Q: The target is a recombinase family protein from Paenibacillus, possibly one domain of it: MKAMAILRDSSFESAEEQRLSITSFAQSENIKVAYWHQIFEDNYAGIYDKLPKLDAVIVTKVSRISKEVKMLDEFKKTLYKNGVKLISMFS

The starting binder is a nanobody: DVQLVESGGGLVQAGGSLRLSCAASGFTLSDYNMYWGRQAPGKGREWVSGIYPGGSDTAYAKSVKGRFTISRDNAKNTLYLQMNNLKPEDTALYYCARFSKDEGYRFYWGQGTQVTVSS

Folding the sequences together gives this model.
């Protein structure tokens, strides 16, 4: 299983803390994290081009992708169209 | 109805030990990958440990390896975390979770049990 991890720095959980949690989880599930993407200033460049090659996207929380419901819904639809699962570790 | 109820948390001095329990209901615990996570004050949640079906295949975060041991009792449908040589940085709300690839790669978390390690 091949995945991309998406990170977004936050005062509550740093991008490095997110990376450690995702690495530990992915290793325990034998998931290969082939790509790491940290979002700065809502820059999603480079994510969509990789989706056809992936089985999953991993985040610690869905808010790492976006806090905007419309943007998050559109992202989830794009994953579905590409057969990509969304794994959100924490509720 | 899936439920996970953590217990066994409390106040302990640095260097001490605690054993956490996670009682599972609504499913057979040994059929799933089971995890412990924790959330320290002012921090995000972090992954701590995992155990696979069969009970012999385990994994640990680097910060707890050698000090914490995950286990389960299938007859009691209960997951455990034995925590030894506790440090103040282990202070956190500890949660257990079920992960299932077959159910859409979904985590099911409990409410948590508080562990406080005094210096």
């Amino acid at each position: 299983m091949k995945a991309m991890a998406i990170l977004r720095d936050s005062s509550f959980e740093s991008a490095e803390e997110q990376r450690l949690s995702i690495t530990s989880f992915a290793q325990s599930e034998n998931i290969k994290v082939a790509y790491w993407h940290q979002i700065f200033e809502d820059n999603y460049a480079g994510i969509y081009d990789k989706l056809p090659k992936l089985d999953a996207v991993i985040v610690t929380k869905v808010s790492r992708i976006s806090k905007e419901v419309k943007m998050l819904d559109e992202f989830k639809k794009t994953l579905y169209k590409n057969g990509v699962k969304l794994i959100s570790m924490f509720s | 109805d899936v439920q996970l109820v953590e217990s066994g948390g409390g106040l302990v001095q640095a260097g001490g030990s605690l054993r956490l329990s996670c009682a599972a209901s609504g499913f057979t615990l040994s059929d799933y990958n089971m995890y412990w996570g924790r959330q320290a004050p002012g921090k995000g949640r972090e992954w701590v440990s995992g155990i696979y079906p069969g009970g012999s295949d385990t994994a640990y975060a680097k910060s707890v390896k050698g000090r914490f041991t995950i286990s389960r009792d299938n007859a009691k449908n209960t997951l455990y975390l034995q925590m030894n040589n506790l440090k103040p940085e282990d202070t956190a709300l500890y949660y257990c979770a079920r992960f299932s690839k077959d159910e859409g790669y979904r985590f099911y978390w409990g409410q948590g049990t508080q562990v406080t390690v005094s210096s």

Where do they meet?

A: The site includes target helix residues S21, S24, F25, S28 and E29, strand residues K85 and I87, and loop residues M1, F12, M89 and F90. The nanobody reaches it with all three CDR loops and part of its framework. Numbering is sequential along each chain and follows no antibody scheme. All structures and binding effects here are computed predictions, not experimental results.

Q: What happens with Y52S, P53A and Y105T in the binder?

A: Predicted affinity falls. In the starting design, Y52 rests against target S28 and hydrogen-bonds to its backbone, Y105 lies across target M1, K85 and I87, and P53 has no stable contact. Shorter side chains may give up that coverage, but the mutant cannot be placed reliably, so its contacts are unknown. The starting design remains the current lead.

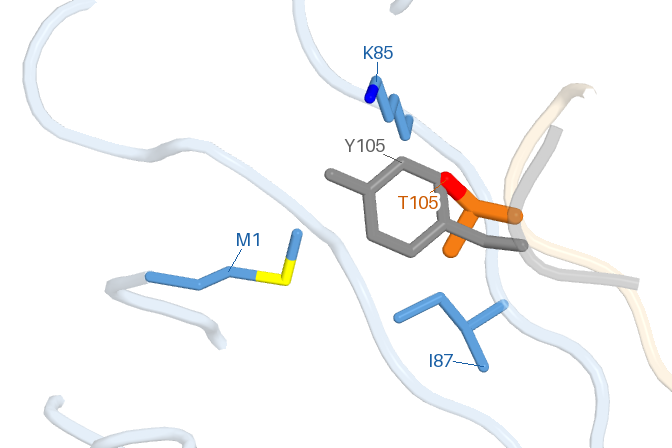
Y105T beside target M1, K85 and I87, with the old side chain gray, the new one orange and target residues blue. Here and below, any dashes link polar atoms that lie close in one sampled model; the text follows the consensus of the predictions, so the two can differ.

Q: What about Y52F, F99Y and F107W?

A: The calculation strongly disfavors them. Binder F99 sits against target F25 and E29, and F107 against target F25 and M89. An added hydroxyl or a larger ring may fit poorly there, while F52 lacks the hydroxyl of tyrosine. No dependable complex emerges to tell these possibilities apart.

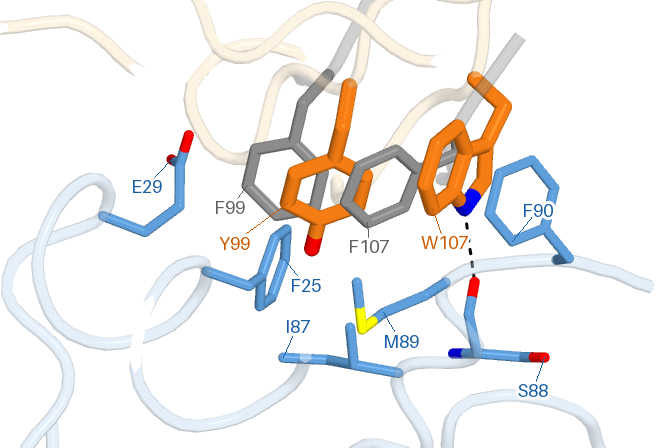
F107W and F99Y near target F25, E29, I87 and M89.

Q: And Y35K with F99A?

A: Predicted affinity falls sharply, and the binding geometry is uncertain. Binder Y35 and F99 both touch target F25, and Y35 also hydrogen-bonds to target S28 and E29. Trading two rings for a charge and a methyl group probably leaves F25 poorly covered, though either mutation could dominate.

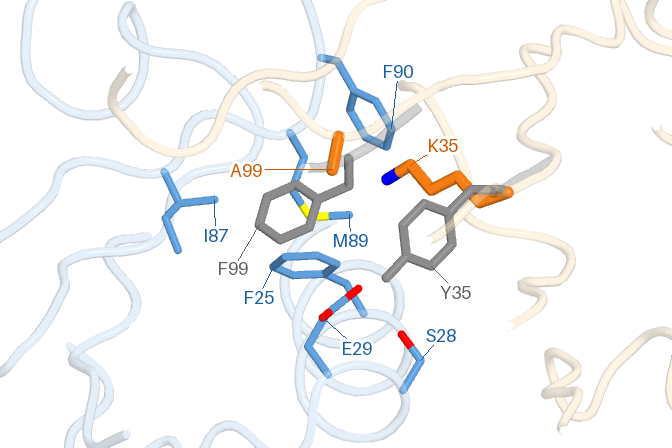
Y35K and F99A laid onto the earlier pose, near target F25, S28 and E29.

Q: What does N33S do alone?

A: It is favored by the calculation and becomes the current lead. Asparagine hydrogen-bonds to target E29 and presses against it, whereas serine keeps just the hydrogen bond. A small hydroxyl side chain may satisfy the carboxylate with less crowding.

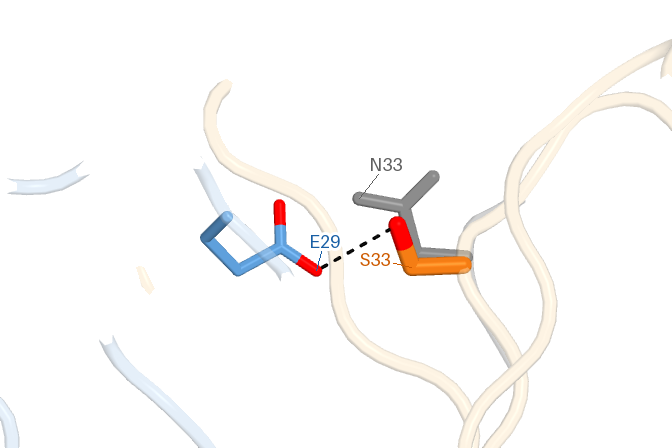
N33S beside target E29.

Q: How do L29V, K101R and E103R fare on that background?

A: Predicted affinity rises, and all three join the current lead. Binder positions 29 and 103 have no lasting contact before or after. R101 keeps the hydrogen bond to the backbone of target E29 and forms a salt bridge with that residue, which K101 makes in the starting design but not after N33S. Arginine's broad charged group may hold the glutamate better, but its share of the gain is not isolated.

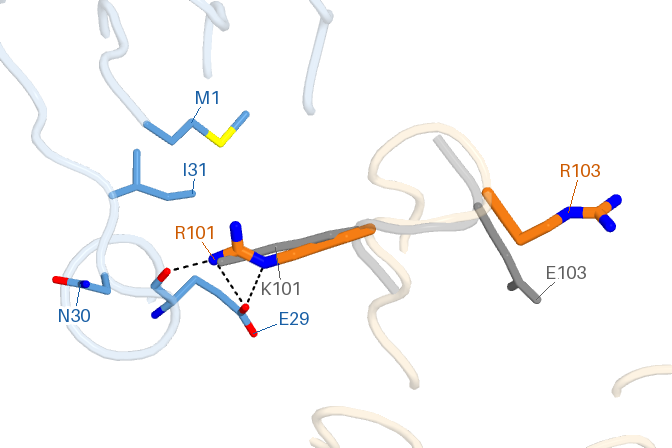
K101R and E103R near target M1, E29, N30 and I31.

Q: What comes of S33D, R101K and G104S?

A: This mutant is heavily disfavored by the calculation. Binder S33 and R101 both engage target E29, while G104 has no regular partner. Aspartate would put a negative charge beside that glutamate, so repulsion is plausible, although there is no trustworthy structure to confirm it.

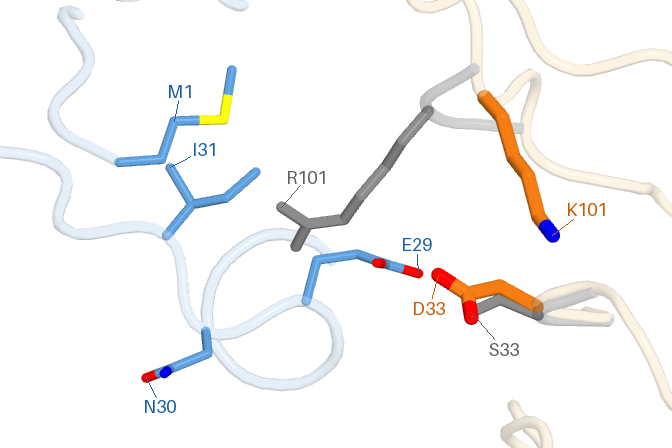
R101K and S33D laid onto the earlier pose, near target M1, E29, N30 and I31.

Q: And R101Y, Y105L and F107D?

A: They bring a large fall in predicted affinity, with no settled placement. Tyrosine cannot replace the salt bridge from R101 to target E29, and leucine offers target M1, K85 and I87 less surface than Y105 does. Aspartate would bring a charge against nonpolar target F25 and M89. Any of these could contribute.

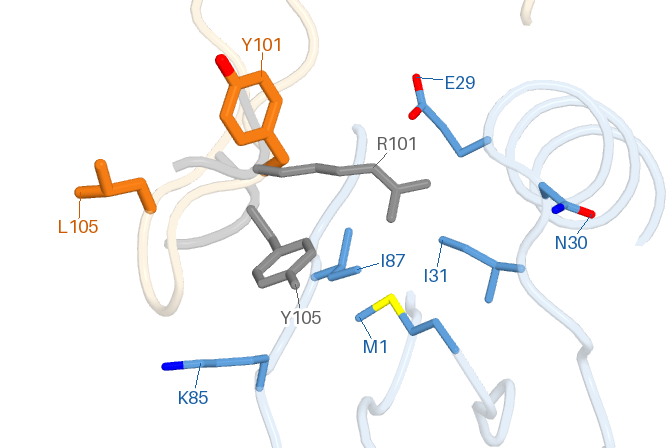
R101Y and Y105L laid onto the earlier pose, near target M1, E29, K85 and I87.

Q: What about Y52F, R101K and F107N?

A: Predicted affinity falls steeply, and the new contacts cannot be assigned. F52 retains a ring where Y52 meets target S28, and K101 retains a positive charge for target E29. The biggest chemical change is a polar amide replacing the ring against target F25 and M89, which makes F107N a likely but unproven cause.

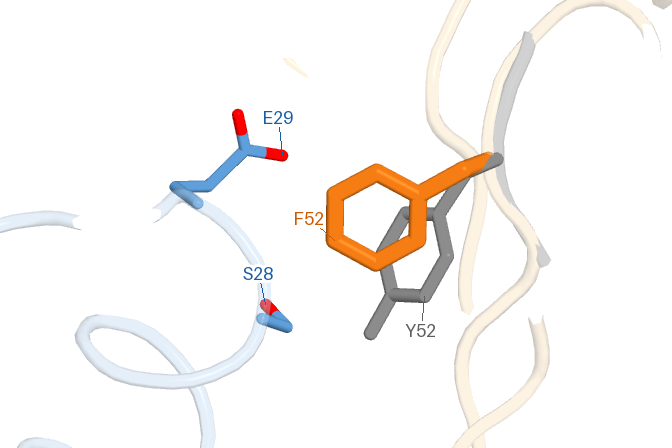
Y52F laid onto the earlier pose, beside target S28 and E29.

Q: How does S33N with Y52T compare?

A: The calculation disfavors the pair. N33 keeps the hydrogen bond to target E29, leans on that residue and adds a bond to the backbone of target S28, but T52 only grazes S28, where the tyrosine rested. Elsewhere, binder Y35 loses its hydrogen bond to S28 and binder K43 its salt bridge to target E17. These losses may outweigh the local gains.

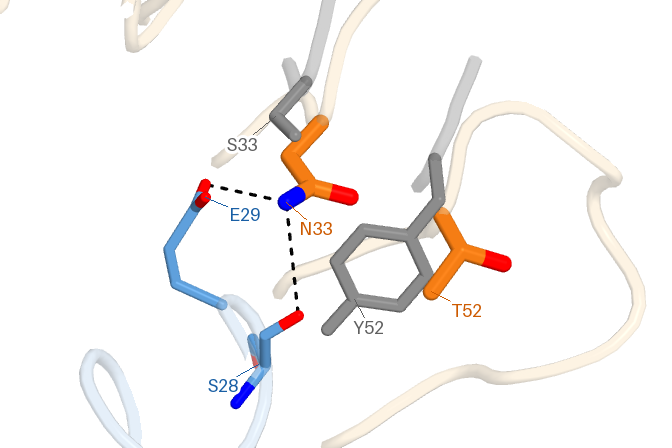
S33N and Y52T beside target S28 and E29.

Q: What is the result for S33G, Y52F and G104Y?

A: Predicted affinity falls. Glycine gives up serine's hydrogen bond to target E29 and hardly reaches it. F52 touches target Q27 as well as S28, and Y104 just brushes target L86. That extra contact perhaps fails to repay the missing bond.

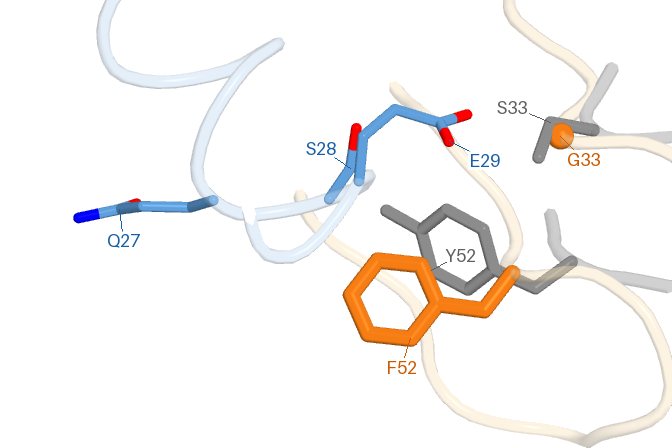
Y52F and S33G near target Q27, S28 and E29.

Q: And Y35L with Y105P?

A: They are strongly disfavored by the calculation, which finds no convincing arrangement. Leucine cannot make the hydrogen bonds from Y35 to target S28 and E29. Proline removes the aromatic ring lying over target M1, K85 and I87, and may also bend CDR3. The two effects cannot be separated here.

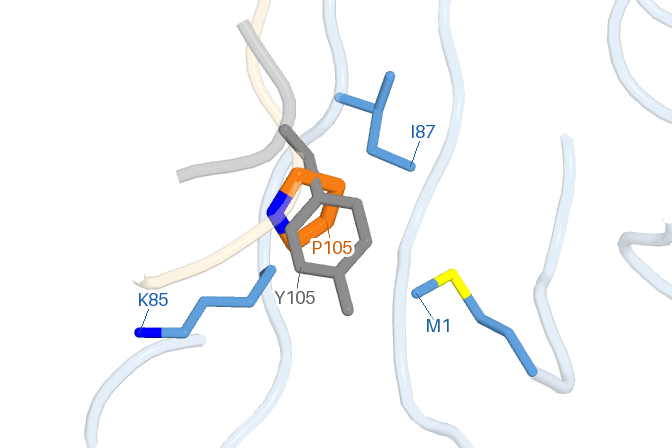
Y105P beside target M1, K85 and I87.

Q: What do D31K and Y52S do?

A: Predicted affinity rises, making this mutant the current lead. The contacts do not explain why: binder position 31 has no consistent partner either way, and S52 drops the tyrosine's contact with target S28. The ring at 52 is evidently dispensable in this background.

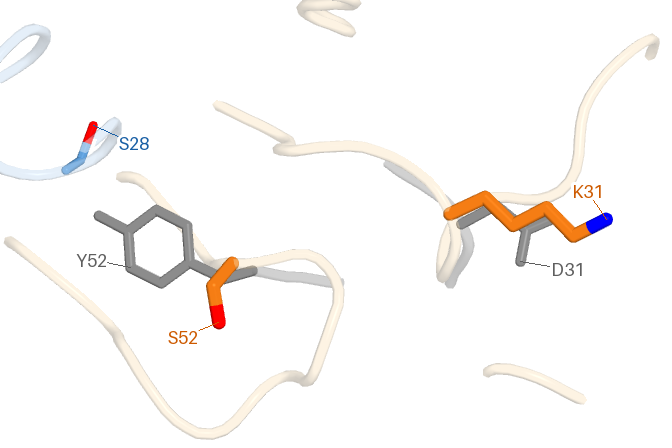
Y52S and D31K with target S28.

Q: What about F107L by itself?

A: It is disfavored by the calculation. Leucine still touches target F25 and M89, but binder W47 loses its backbone hydrogen bond to target S21. Hydrophobic character alone seems insufficient, and phenylalanine's size and flat shape may help seat the neighboring framework.

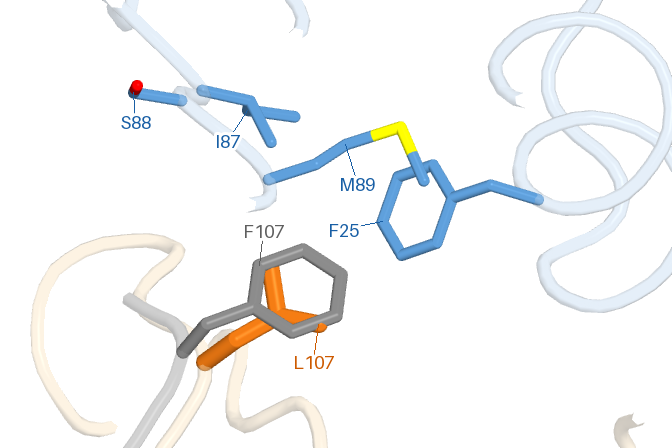
F107L near target F25, I87, S88 and M89.

Q: How do S33N and F99Y fare together?

A: Predicted affinity falls a long way, and the complex is too uncertain to read. In the current lead, S33 bonds to target E29 and F99 nestles among target F25, E29 and I87. Both mutants carrying F99Y do very poorly, suggesting little room for its hydroxyl, but neither tests it alone.

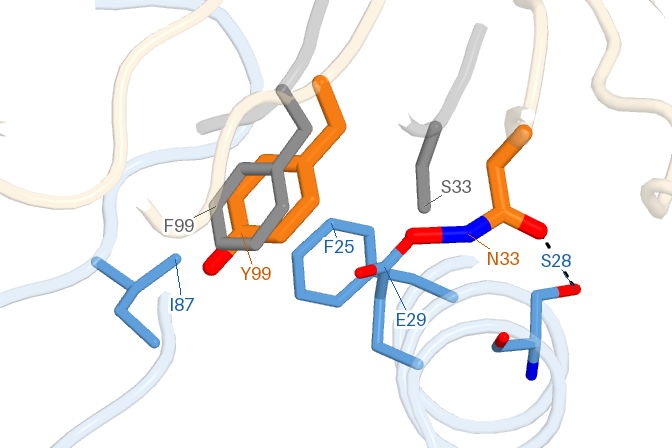
F99Y and S33N near target F25, S28, E29 and I87.

Q: And S33M, R101G and F107Y?

A: The calculation disfavors them by a wide margin and yields no clear binding mode. S33M and R101G remove the hydroxyl and the positive charge that hold target E29, while F107Y adds a polar group near target F25 and M89. Both the polar and nonpolar parts of the interface may suffer.

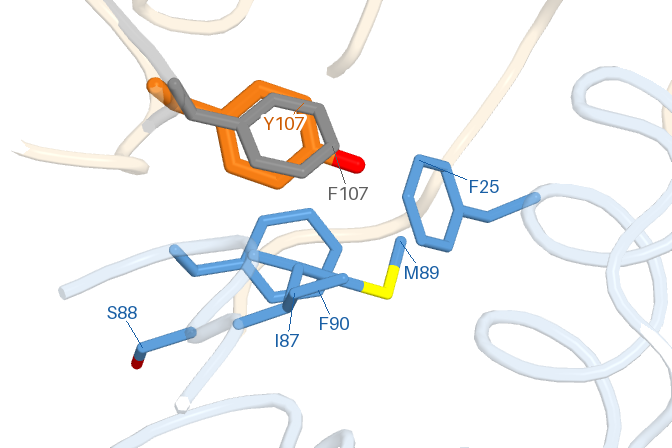
F107Y laid onto the earlier pose, near target F25, I87, M89 and F90.

Q: What follows from V29F and S33I?

A: A large fall in predicted affinity follows. Binder position 29 still has no persistent contact. I33 lies against target S28 and E29 without serine's hydrogen bond. Binder Y35 trades its bond to S28 for simple contact, and binder W47 loses its backbone bond to target S21. Isoleucine's bulk may shift the interface, though F29 could also reshape CDR1.

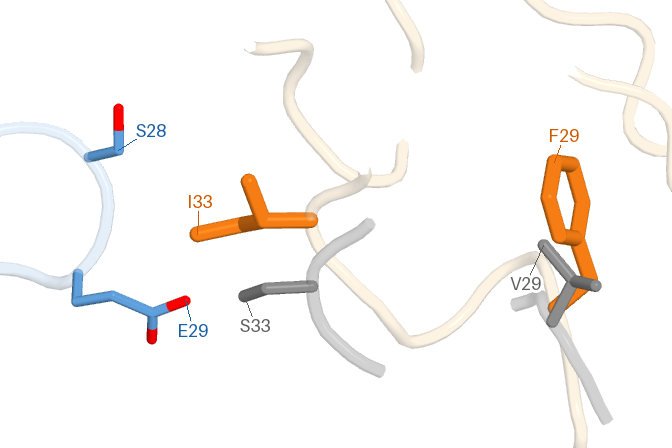
S33I and V29F with target S28 and E29.

Q: What does S33N do on its own?

A: Predicted affinity falls. Asparagine keeps the hydrogen bond to target E29 and adds contact with it, while binder Y35 touches target S28 instead of bonding to it. This mirrors N33S, so serine is preferred in two backgrounds, possibly because it disturbs its neighbors less.

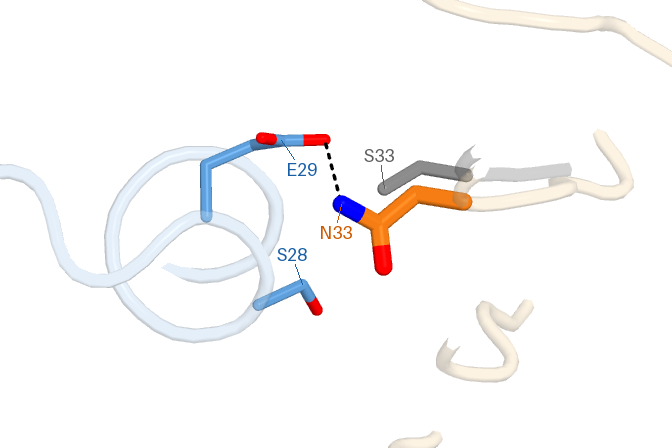
S33N beside target S28 and E29.

Q: What about Y35S with D57S?

A: The calculation favors the pair, and both enter the current lead. Y35 touches target F25 and E29 and hydrogen-bonds to S28 and E29, yet S35 keeps none of this, and binder position 57 has no stable contact before or after. Instead, binder W47 and A59 now meet target S28. Removing the ring may let the helix settle against them, although D57S could contribute too.

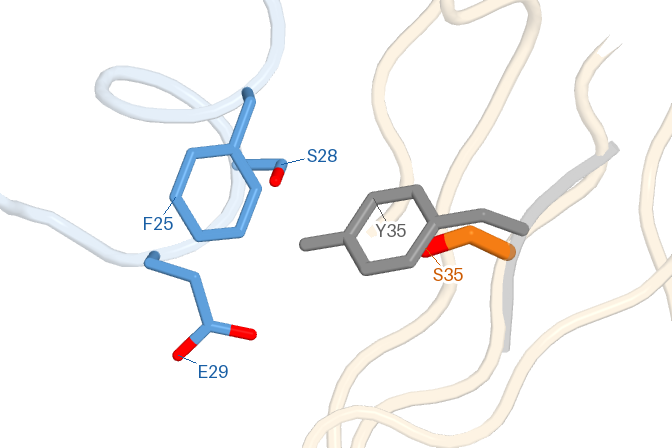
Y35S near target F25, S28 and E29.

Q: And Y105E?

A: Predicted affinity falls sharply, so the current lead stands. Glutamate still touches target K85 and I87 and gains a salt bridge with K85, but it loses the tyrosine's contact with target M1. A broad ring over this patch appears to be worth more than a charge pair.

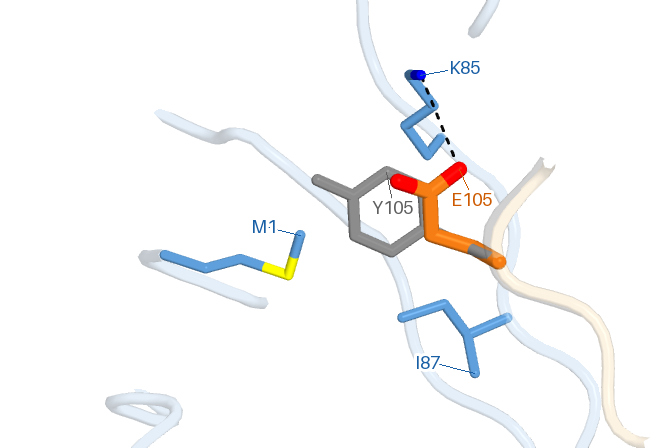
Y105E beside target M1, K85 and I87.

Q: Which design is best overall?

A: It carries L29V, D31K, N33S, Y35S, Y52S, D57S, K101R and E103R: DVQLVESGGGLVQAGGSLRLSCAASGFTVSKYSMSWGRQAPGKGREWVSGISPGGSSTAYAKSVKGRFTISRDNAKNTLYLQMNNLKPEDTALYYCARFSRDRGYRFYWGQGTQVTVSS

The calculation favors it greatly over the starting design and models its interface with confidence.

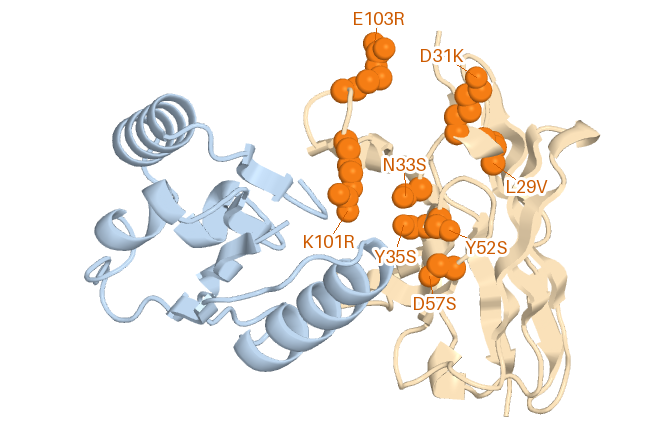
The final complex, with the target pale blue, the binder pale orange and side chains that differ from the start as orange spheres.

Q: What does this target want from a binder?

A: The predictions favor aromatic CDR3 side chains over the target's nonpolar surface: binder F99 and F107 around target F25 and I87, with F107 also on M89, and Y105 across target M1, K85 and I87. Single mutations support F107 and Y105, while the case for F99 rests on combinations. For target E29, they favor a small hydrogen-bond donor, serine, at binder position 33 and, less certainly, arginine at 101.

The binder's framework completes the modelled interface, with G44 bonding to the backbone of target F12, W47 lying along the helix, and R45 and W109 against target F90, though no mutation tests these. Serines are accepted at binder positions 35 and 52, so some starting contacts can be spared. The predictions argue against bulk or negative charge at 33, against reshaping or adding polarity to the rings at 99 and 107, and against trading the ring at 105 for a salt bridge.